Redesigning a minibinder against a gamma-glutamylcyclotransferase AIG2-like protein, one mutant at a time

Our target was a gamma-glutamylcyclotransferase AIG2-like domain-containing protein from Campylobacterota, and the sequence we used may be one domain of it. The binder was a minibinder of 67 residues.

Target sequence: MNLIVFGSLLHPDELLKHNVSIDMVKLVKVQGYKRLFDQEPSWRKSDTINRAVMNIKPHSNSWFNAIAILDLREEYFEDLDKREKGYDRTALKDGMVVTYDGEIIKDCIVYVGKKNKQNNTILPNKEYFKLCLDGANSHFKQFFDDYIKTTYYYKDKKLFNIKEIVKNL

Starting binder sequence: SIFEALLEIAKDPEGREPLKVLVRSILLNMKRNGDKSPEAKALFAFLEPIYRKALALDSDSDSDYGV

The predicted pose of the binder on its target:
Amino acid sequence: MNLIVFGSLLHPDELLKHNVSIDMVKLVKVQGYKRLFDQEPSWRKSDTINRAVMNIKPHSNSWFNAIAILDLREEYFEDLDKREKGYDRTALKDGMVVTYDGEIIKDCIVYVGKKNKQNNTILPNKEYFKLCLDGANSHFKQFFDDYIKTTYYYKDKKLFNIKEIVKNL
Amino acid sequence: SIFEALLEIAKDPEGREPLKVLVRSILLNMKRNGDKSPEAKALFAFLEPIYRKALALDSDSDSDYGV
Repeated sequence: MNLIVFGSLLHPDELLKHNVSIDMVKLVKVQGYKRLFDQEPSWRKSDTINRAVMNIKPHSNSWFNAIAILDLREEYFEDLDKREKGYDRTALKDGMVVTYDGEIIKDCIVYVGKKNKQNNTILPNKEYFKLCLDGANSHFKQFFDDYIKTTYYYKDKKLFNIKEIVKNL
Repeated sequence: SIFEALLEIAKDPEGREPLKVLVRSILLNMKRNGDKSPEAKALFAFLEPIYRKALALDSDSDSDYGV
């Protein structure tokens, strides 16, 4: 099975910390979900309003770019289920995941945030935001532009594109 | 050897970060370019252990398991 990662694991350093070599991955676009900073953290302890981590939500007209980690064993997903307590293992429909070269990747799993971990009143964790942004920026220009284009955050319970944060950096 | 010299640079915190960033950049550019030549494969095999070593020496205990 293949794992779709969309947050901090976009960063090559984070991939390697999880024993994922750069040559085990493909860059992809995933249809049918919106990426946003609305997830209550499970591991990053913080009481501040700036604590949100990355999530994806079903949304038929949305997409996001990501990394597909190829050919992982079931044991990997069993361990990931235990570590990602705020997320649910979700199988993607065939045809939803396409590489930047146009290849369809089948048998993809993604971790979608649980409804009870979603919070539209919190802002992105600043260090986590930078980690994800630097990760997205490490690949190639179109991948970075696509990351910016497809990533959102809440302010005053309204969704905004992260371009509003990035332009003020 | 050149390999051993690069590993000595990785042991020094001051030299480690520039080395990690440089080697990571080279590896990512090689992957993006898709060069399958024997020379590119050999360079990848030479550099990846240095990246792993620099990262291992620089990792912290609060590394998150992200999705």

Everything here was computed, structures and outcomes alike, so real experiments could disagree with any of it.

Let me describe the site first. On the target, a stretch around P12, D13, L16 and K17 faced the binder, with I22 and D23 close by. A second patch was formed by F6, E84, Y87 and Y111. The starting binder met the first region with two helices. From helix 2, K20 and R24 both formed salt bridges with the target's D13, and L28 packed against P12, I22 and S138. From helix 3, Y51 hydrogen-bonded to D13 and to the backbone of P12 and D13, while L55 packed on D13, L16 and K17. The binder's C-terminal tail reached the second patch, where V67 sat among F6, E84, Y87 and Y111. Each mutant below was built on the best design so far, which at the outset was the starting binder.

1. The first mutant was D64E + Y65G, in the binder's tail. After these mutations, the binder was predicted to show a loss in affinity relative to the best design so far, which therefore stayed in place. D64 had formed a salt bridge with the target's R44, and Y65 had packed on H18 and R83. The model settled on no reliable placement for either new residue. Glutamate keeps the negative charge, whereas glycine removes the whole aromatic side chain, so the missing tyrosine may have mattered more. The pair was not separated, so that is only a suspicion.

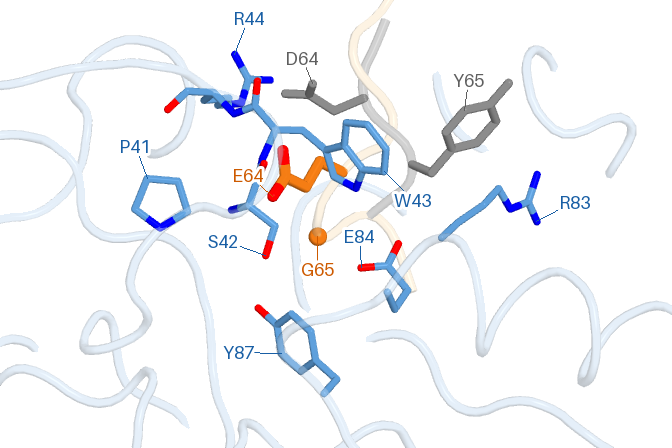
D64E + Y65G laid onto the earlier design's pose, with the old side chains in gray, the new ones in orange and target residues including W43, R44 and R83 in blue. The close-ups each come from a single predicted structure, whose polar contacts are dashed; the text follows the consensus of the predictions, so the two can differ.

2. Next came E48S + S63Y. With both mutations made, the binder was predicted to bind the target much worse, and we kept the previous design. E48, on helix 3, had hydrogen-bonded to the target's S21. S63, in the tail, had made only marginal contact with E14 and K17. Neither replacement was placed with confidence. Serine is shorter than glutamate and carries no charge, so it may have failed to replace the contact with S21, but the bulky tyrosine arrived at the same time and could equally have been at fault.

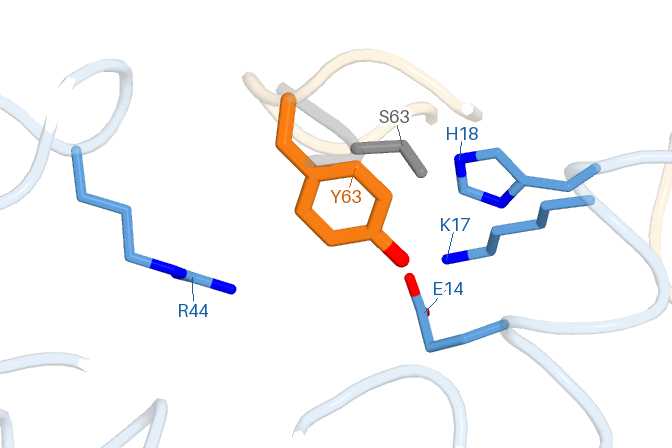
S63Y laid onto the earlier design's pose, near the target's E14, K17, H18 and R44.

3. The third mutant was R52L + V67F. With these mutations, the binder appeared, in the model, to bind the target less tightly, so the design was not carried forward. R52 had packed on the target's L16. V67 had packed on F6, E84, Y87 and Y111, and its backbone had paired with that of F6. Neither new side chain had a dependable position. Phenylalanine is much larger than valine and may not have fitted that patch, though the change at R52 could have contributed too.

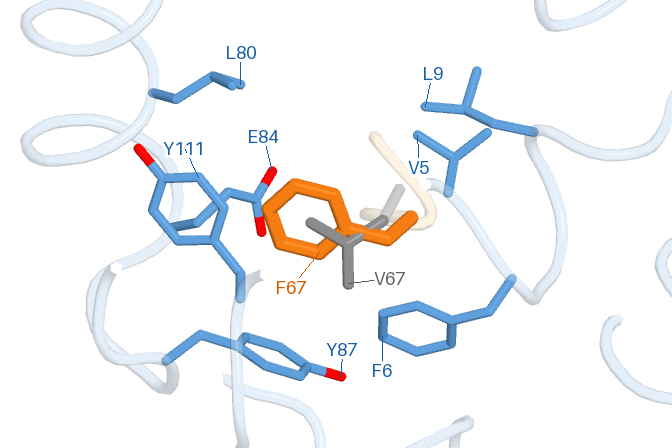
V67F beside the target's F6, E84, Y87 and Y111.

4. We then tested R52K alone. After this mutation, the binder was predicted to show a loss in affinity relative to the best design so far, and arginine stayed. The old side chain had packed on the target's L16, and the model could not say with confidence where the lysine went. Both residues are positively charged, so charge alone does not account for the result. The larger, flatter end of arginine may simply have covered L16 better.

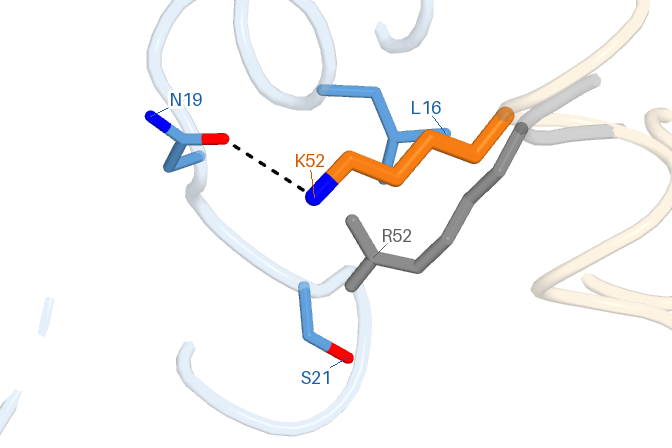
R52K near the target's L16, N19 and S21.

5. Mutant five was Y51R, in the middle of helix 3. With this mutation made, the binder was predicted to bind the target much worse, and tyrosine was retained. Y51 had hydrogen-bonded to the side chain of the target's D13 and to the backbone of P12 and D13, and it had also packed on L16. The arginine had no trustworthy pose. A positive charge near D13 sounds attractive, but it apparently did not make up for losing an aromatic residue that could both pack and hydrogen-bond.

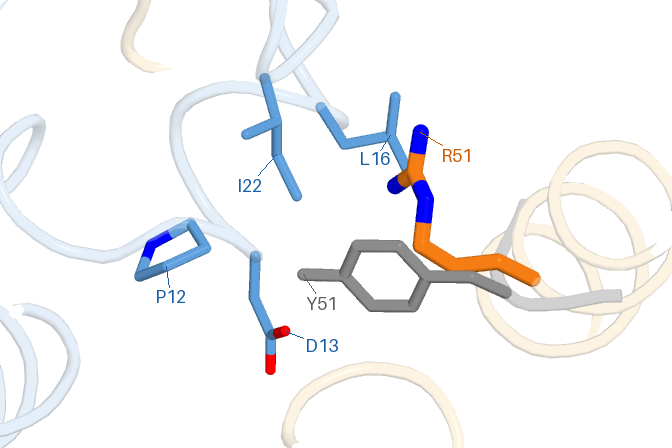
Y51R laid onto the earlier design's pose, near the target's P12, D13, L16 and I22.

6. L28I was a subtle mutation on helix 2. With it, the binder appeared, by prediction, to bind the target less tightly, so we returned to leucine. L28 had packed on the target's P12, I22 and S138, whereas the isoleucine was not placed confidently. The two side chains are equally greasy and have the same number of atoms. The contacts do not explain the loss, though it suggests that side-chain shape counted here.

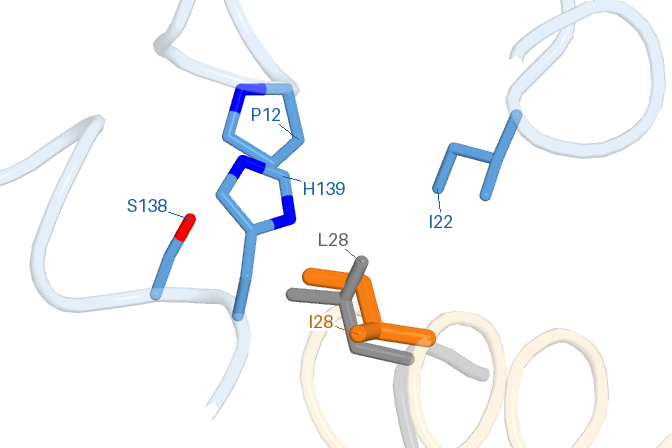
L28I facing the target's P12, I22, S138 and H139.

7. K20A followed, also on helix 2. After this mutation, the binder was predicted to show a large loss in affinity relative to the best design so far, and lysine remained. K20 had packed on the target's D13 and formed a salt bridge with it. Alanine is small and uncharged, so it cannot form that salt bridge, and this was probably a good part of the cost. The model found no firm contact to replace it.

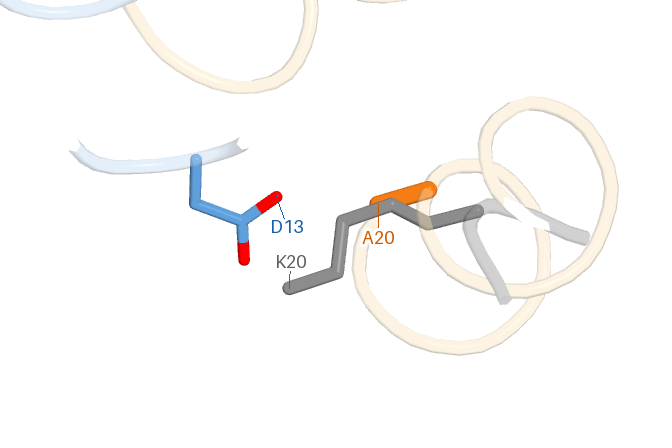
K20A next to the target's D13.

8. Mutant eight, E48T + S63I, changed two positions we had already visited. With both mutations made, the binder was predicted to bind the target much worse, and neither was kept. E48 had again lost its place opposite the target's S21, and S63 had again given up a marginal contact with E14 and K17. Neither threonine nor isoleucine was confidently placed. Isoleucine offers nothing polar to the charged E14 and K17, which may have hurt, but the two mutations were never tested apart.

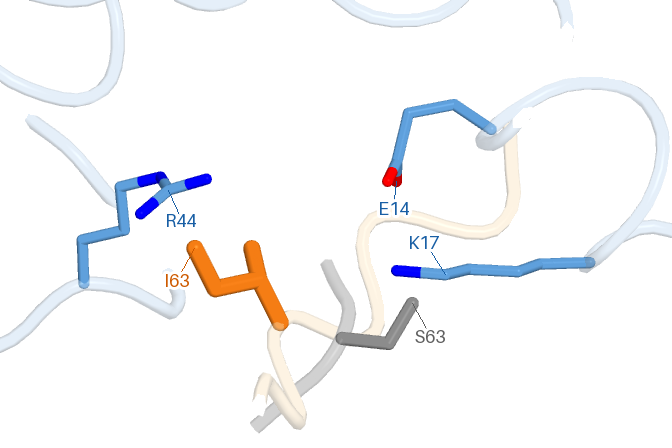
S63I laid onto the earlier design's pose, near the target's E14, K17 and R44.

9. We moved on to L55A, near the end of helix 3. With this mutation, the binder appeared, in the model, to bind the target just as tightly, which gave no reason to replace the best design so far. L55 had packed on the target's D13, L16 and K17, while A55 only grazed L16. Elsewhere, E48 lost its hydrogen bond to S21, R52 lost its packing on L16 and Y65 lost its packing on H18. In exchange, Y51 packed on P12 and I22, although the binder's D58 now lay close to D13, which has the same charge. These gains and losses may have roughly cancelled.

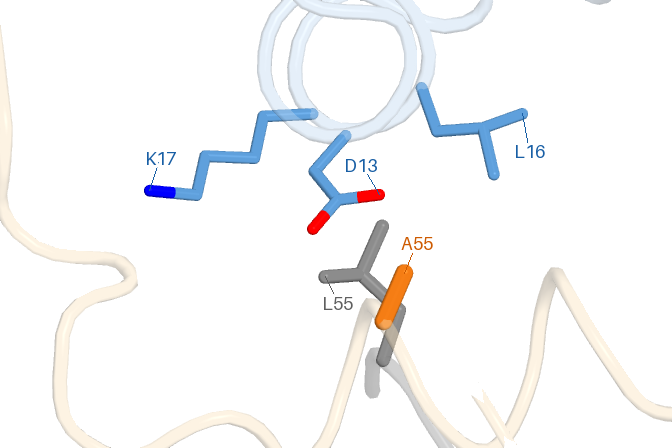
L55A over the target's D13, L16 and K17.

10. D64S + V67I came next, both in the tail. After these mutations, the binder was predicted to show a gain in affinity over the best design so far, and this mutant took its place. S64 gave up the salt bridge with the target's R44 and made only slight contact with W43, and Y65 no longer packed on R83. I67 kept the packing on F6, E84, Y87 and Y111, and its backbone now paired with both F6 and G7. The slightly larger greasy side chain may have suited that patch, but this mutant alone could not tell us which mutation had helped.

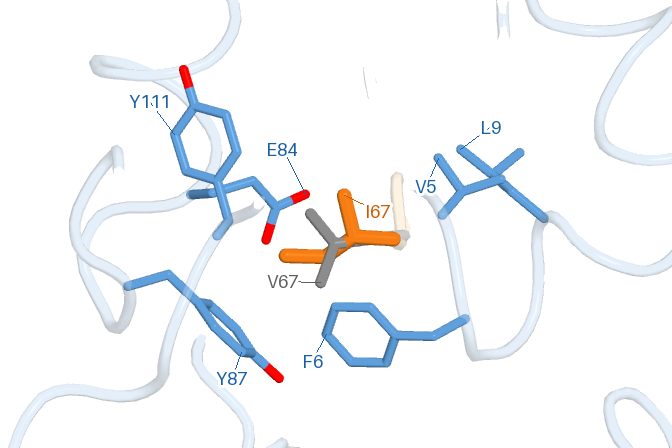
V67I among the target's F6, E84, Y87 and Y111.

11. On that new background we tried R24K + R32H, both on helix 2. With these mutations made, the binder was predicted to bind the target much worse, so both arginines stayed. R24 had packed on the target's P12 and formed a salt bridge with D13. R32 had hydrogen-bonded to the backbone of H139 and packed on F140. Neither substitute was placed with confidence. Lysine keeps the positive charge, while histidine is shorter than arginine and often uncharged, so the second mutation may have been the costlier one. That remains unproven.

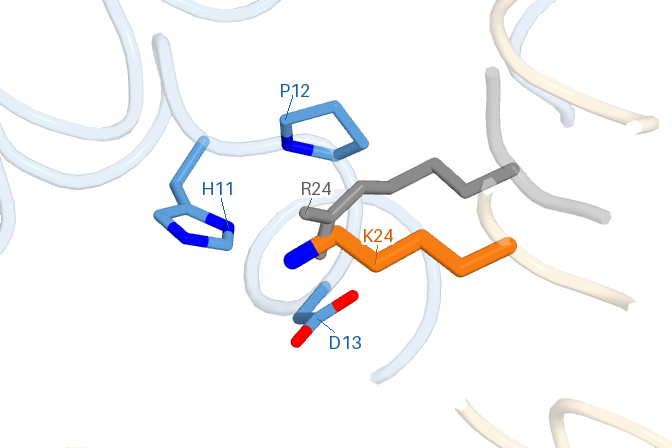
R24K near the target's H11, P12 and D13.

12. I67V then put valine back in the tail while keeping S64. With this mutation, the binder appeared, by prediction, to bind the target less tightly, and isoleucine was kept. V67 still packed on the target's F6, E84, Y87 and Y111, but its backbone paired only with G7, no longer with F6. Further away, K20 and Y51 both lost their packing on D13. This mutant isolated position 67: the extra bulk of isoleucine probably helped, at least with S64 present.

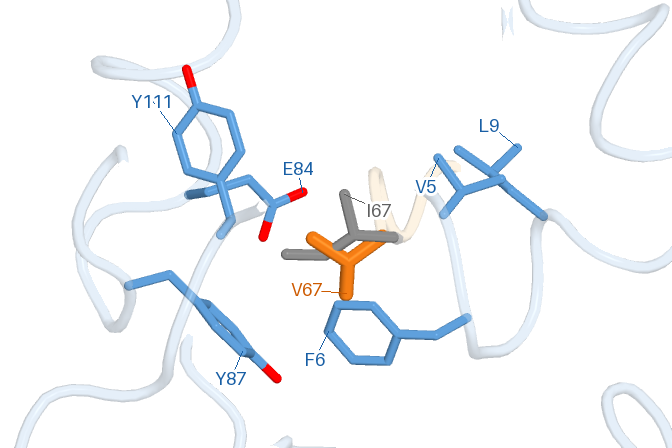
I67V among the target's F6, E84, Y87 and Y111.

13. K20A + F44Y brought back a familiar mutation with a new partner. After these mutations, the binder was predicted to show a large loss in affinity relative to the best design so far, which was left unchanged. K20 had held its salt bridge with the target's D13, and F44, on helix 3, had packed on D23. Neither new residue had a clear pose. K20A had been just as damaging in kind on its own, so the lost charge probably explains much of this, and we learned little about tyrosine at 44.

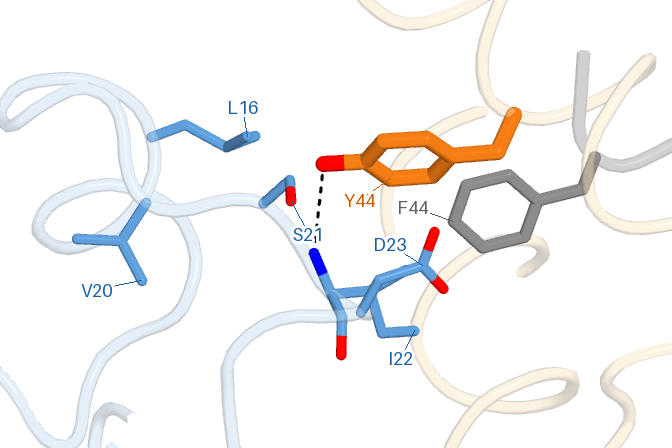
F44Y near the target's L16, I22 and D23.

14. With L55Q + S64K we changed helix 3 and the tail together. With both mutations made, the binder was predicted to bind the target much worse, and both were dropped. L55 had packed on the target's D13, L16 and K17, and S64 had only brushed W43. The model was unsure of both new side chains. Glutamine is polar where leucine was greasy, which may have suited L16 poorly, but the added lysine could share the blame.

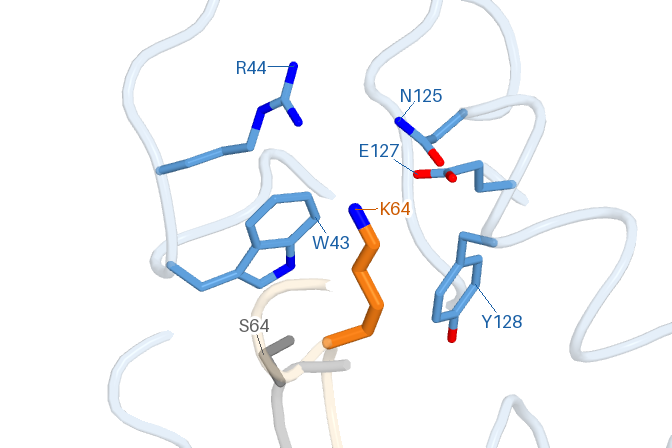
S64K near the target's W43, R44, N125, E127 and Y128.

15. L55V was a smaller step at the same helix 3 position. With this mutation, the binder appeared, in the model, to bind the target much more tightly, and it became the best design so far. V55 kept all three of leucine's contacts, with the target's D13, L16 and K17. Y51 also gained packing on P12 and I22. Those same gains had appeared with alanine, which only matched its parent, so they cannot be the whole story. Perhaps valine was small enough to allow them yet large enough to keep its own contacts.

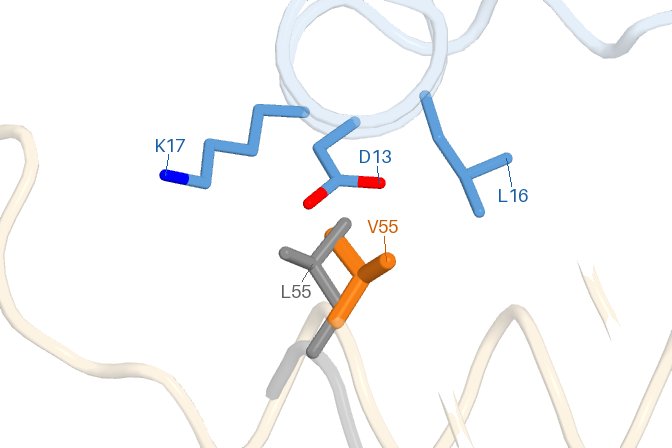
L55V over the target's D13, L16 and K17.

16. We next made S59D + G66S. After these mutations, the binder was predicted to show parity in affinity with the best design so far, so the parent was kept. S59 had made no steady contact, whereas D59 packed on the target's K17, a residue of opposite charge. G66 had made only light contacts. S66 hydrogen-bonded to E84, and its backbone hydrogen-bonded to S8. The new contacts looked reasonable, yet they brought no predicted benefit, and the model does not show why.

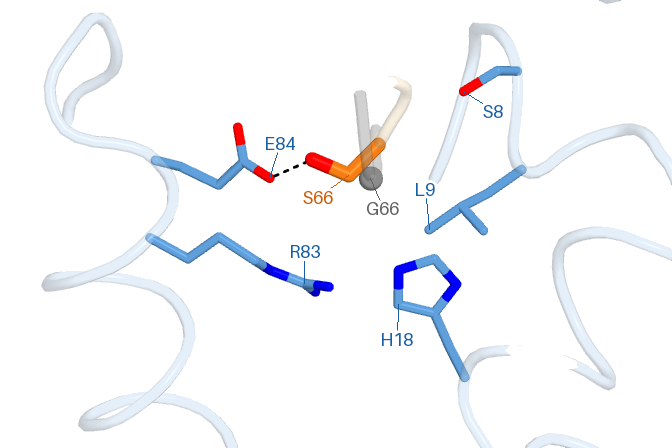
G66S near the target's S8, L9, H18 and E84.

17. L28Y + K31F placed two aromatic residues on helix 2. With both mutations made, the binder was predicted to bind the target much worse, and we went back to leucine and lysine. L28 had packed on the target's P12, I22 and S138. K31 had packed on I22, D23 and V25 and hydrogen-bonded to the backbone of V25. Neither aromatic side chain was confidently placed. Phenylalanine cannot make a side-chain hydrogen bond as lysine did, and tyrosine is bulkier than leucine. Either change might have done the damage.

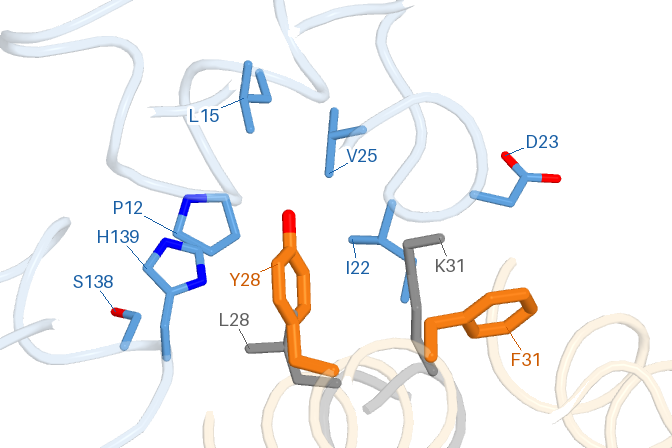
L28Y + K31F facing the target's P12, I22, D23, V25 and S138.

18. G66S was then tested by itself. With this mutation, the binder appeared, by prediction, to bind the target just as tightly, and glycine stayed in the best design so far. S66 hydrogen-bonded to the target's E84, but the neighbouring I67 lost its packing on Y111. A polar contact gained and a greasy one lost may have balanced out.

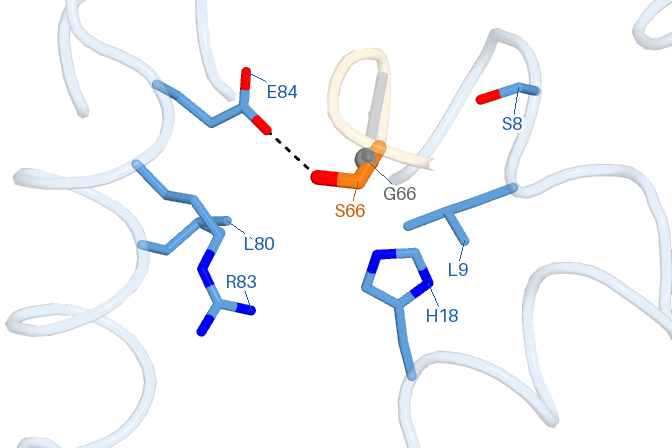
G66S near the target's S8, L9, H18 and E84.

19. The last mutant was K20E + I67V. After these mutations, the binder was predicted to show a large loss in affinity relative to the best design so far, which again stood. K20 had formed its salt bridge with the target's D13, and I67 had packed on F6, E84, Y87 and Y111. Neither replacement was placed reliably. I67V alone had cost less, so K20E probably added to the loss: it set a negative charge opposite the negative D13.

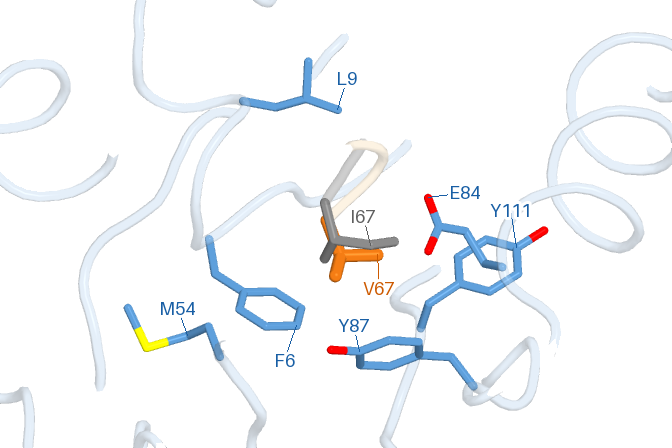
I67V near the target's F6, E84, Y87 and Y111.

The overall best was therefore the mutant that carried L55V on top of D64S + V67I, and it was predicted to bind far better than the starting binder.

Final binder sequence: SIFEALLEIAKDPEGREPLKVLVRSILLNMKRNGDKSPEAKALFAFLEPIYRKAVALDSDSDSSYGI

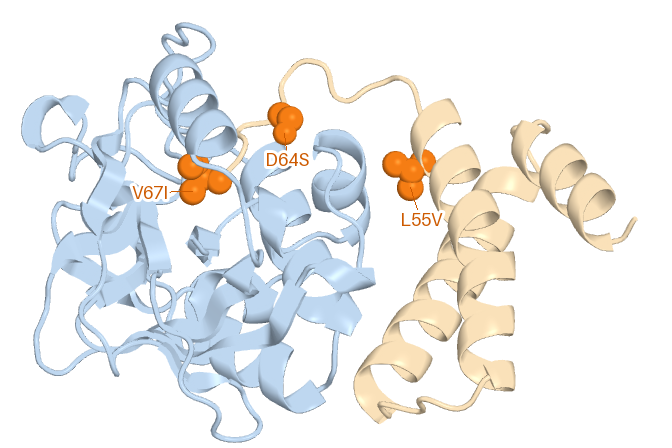
The whole final complex, with the target in pale blue, the binder in pale orange and the side chains that differ from the start as orange spheres.

So what does this target want from a binder? The predictions favored a positive charge facing the target's D13. Lysine at binder position 20 supplied it, and every mutant that removed it was predicted to do much worse. R24 also reached D13, but it was changed only together with R32, so we can say just that the pair should be left alone. Beside them, tyrosine at 51 combined packing with hydrogen bonds around P12 and D13, and arginine was a poor substitute.

Around P12, L16 and I22, the predictions favored greasy side chains of the right size. Leucine suited position 28 better than isoleucine. At 55, valine did best, leucine and alanine were about level behind it, and glutamine appeared only in a failed pair. Arginine at 52 was favored over lysine. In the tail, isoleucine at 67 was favored over valine against F6, Y87 and Y111, while phenylalanine there was tested only alongside another mutation.

Some questions stayed open. Serine at 64 was never separated from isoleucine at 67 when it came in, and positions 31, 44, 48, 63 and 65 were changed only in pairs. Serine at 66 was tolerated without benefit. The predictions advise against removing or reversing the charge at 20, and against assuming that an added contact will bring tighter binding.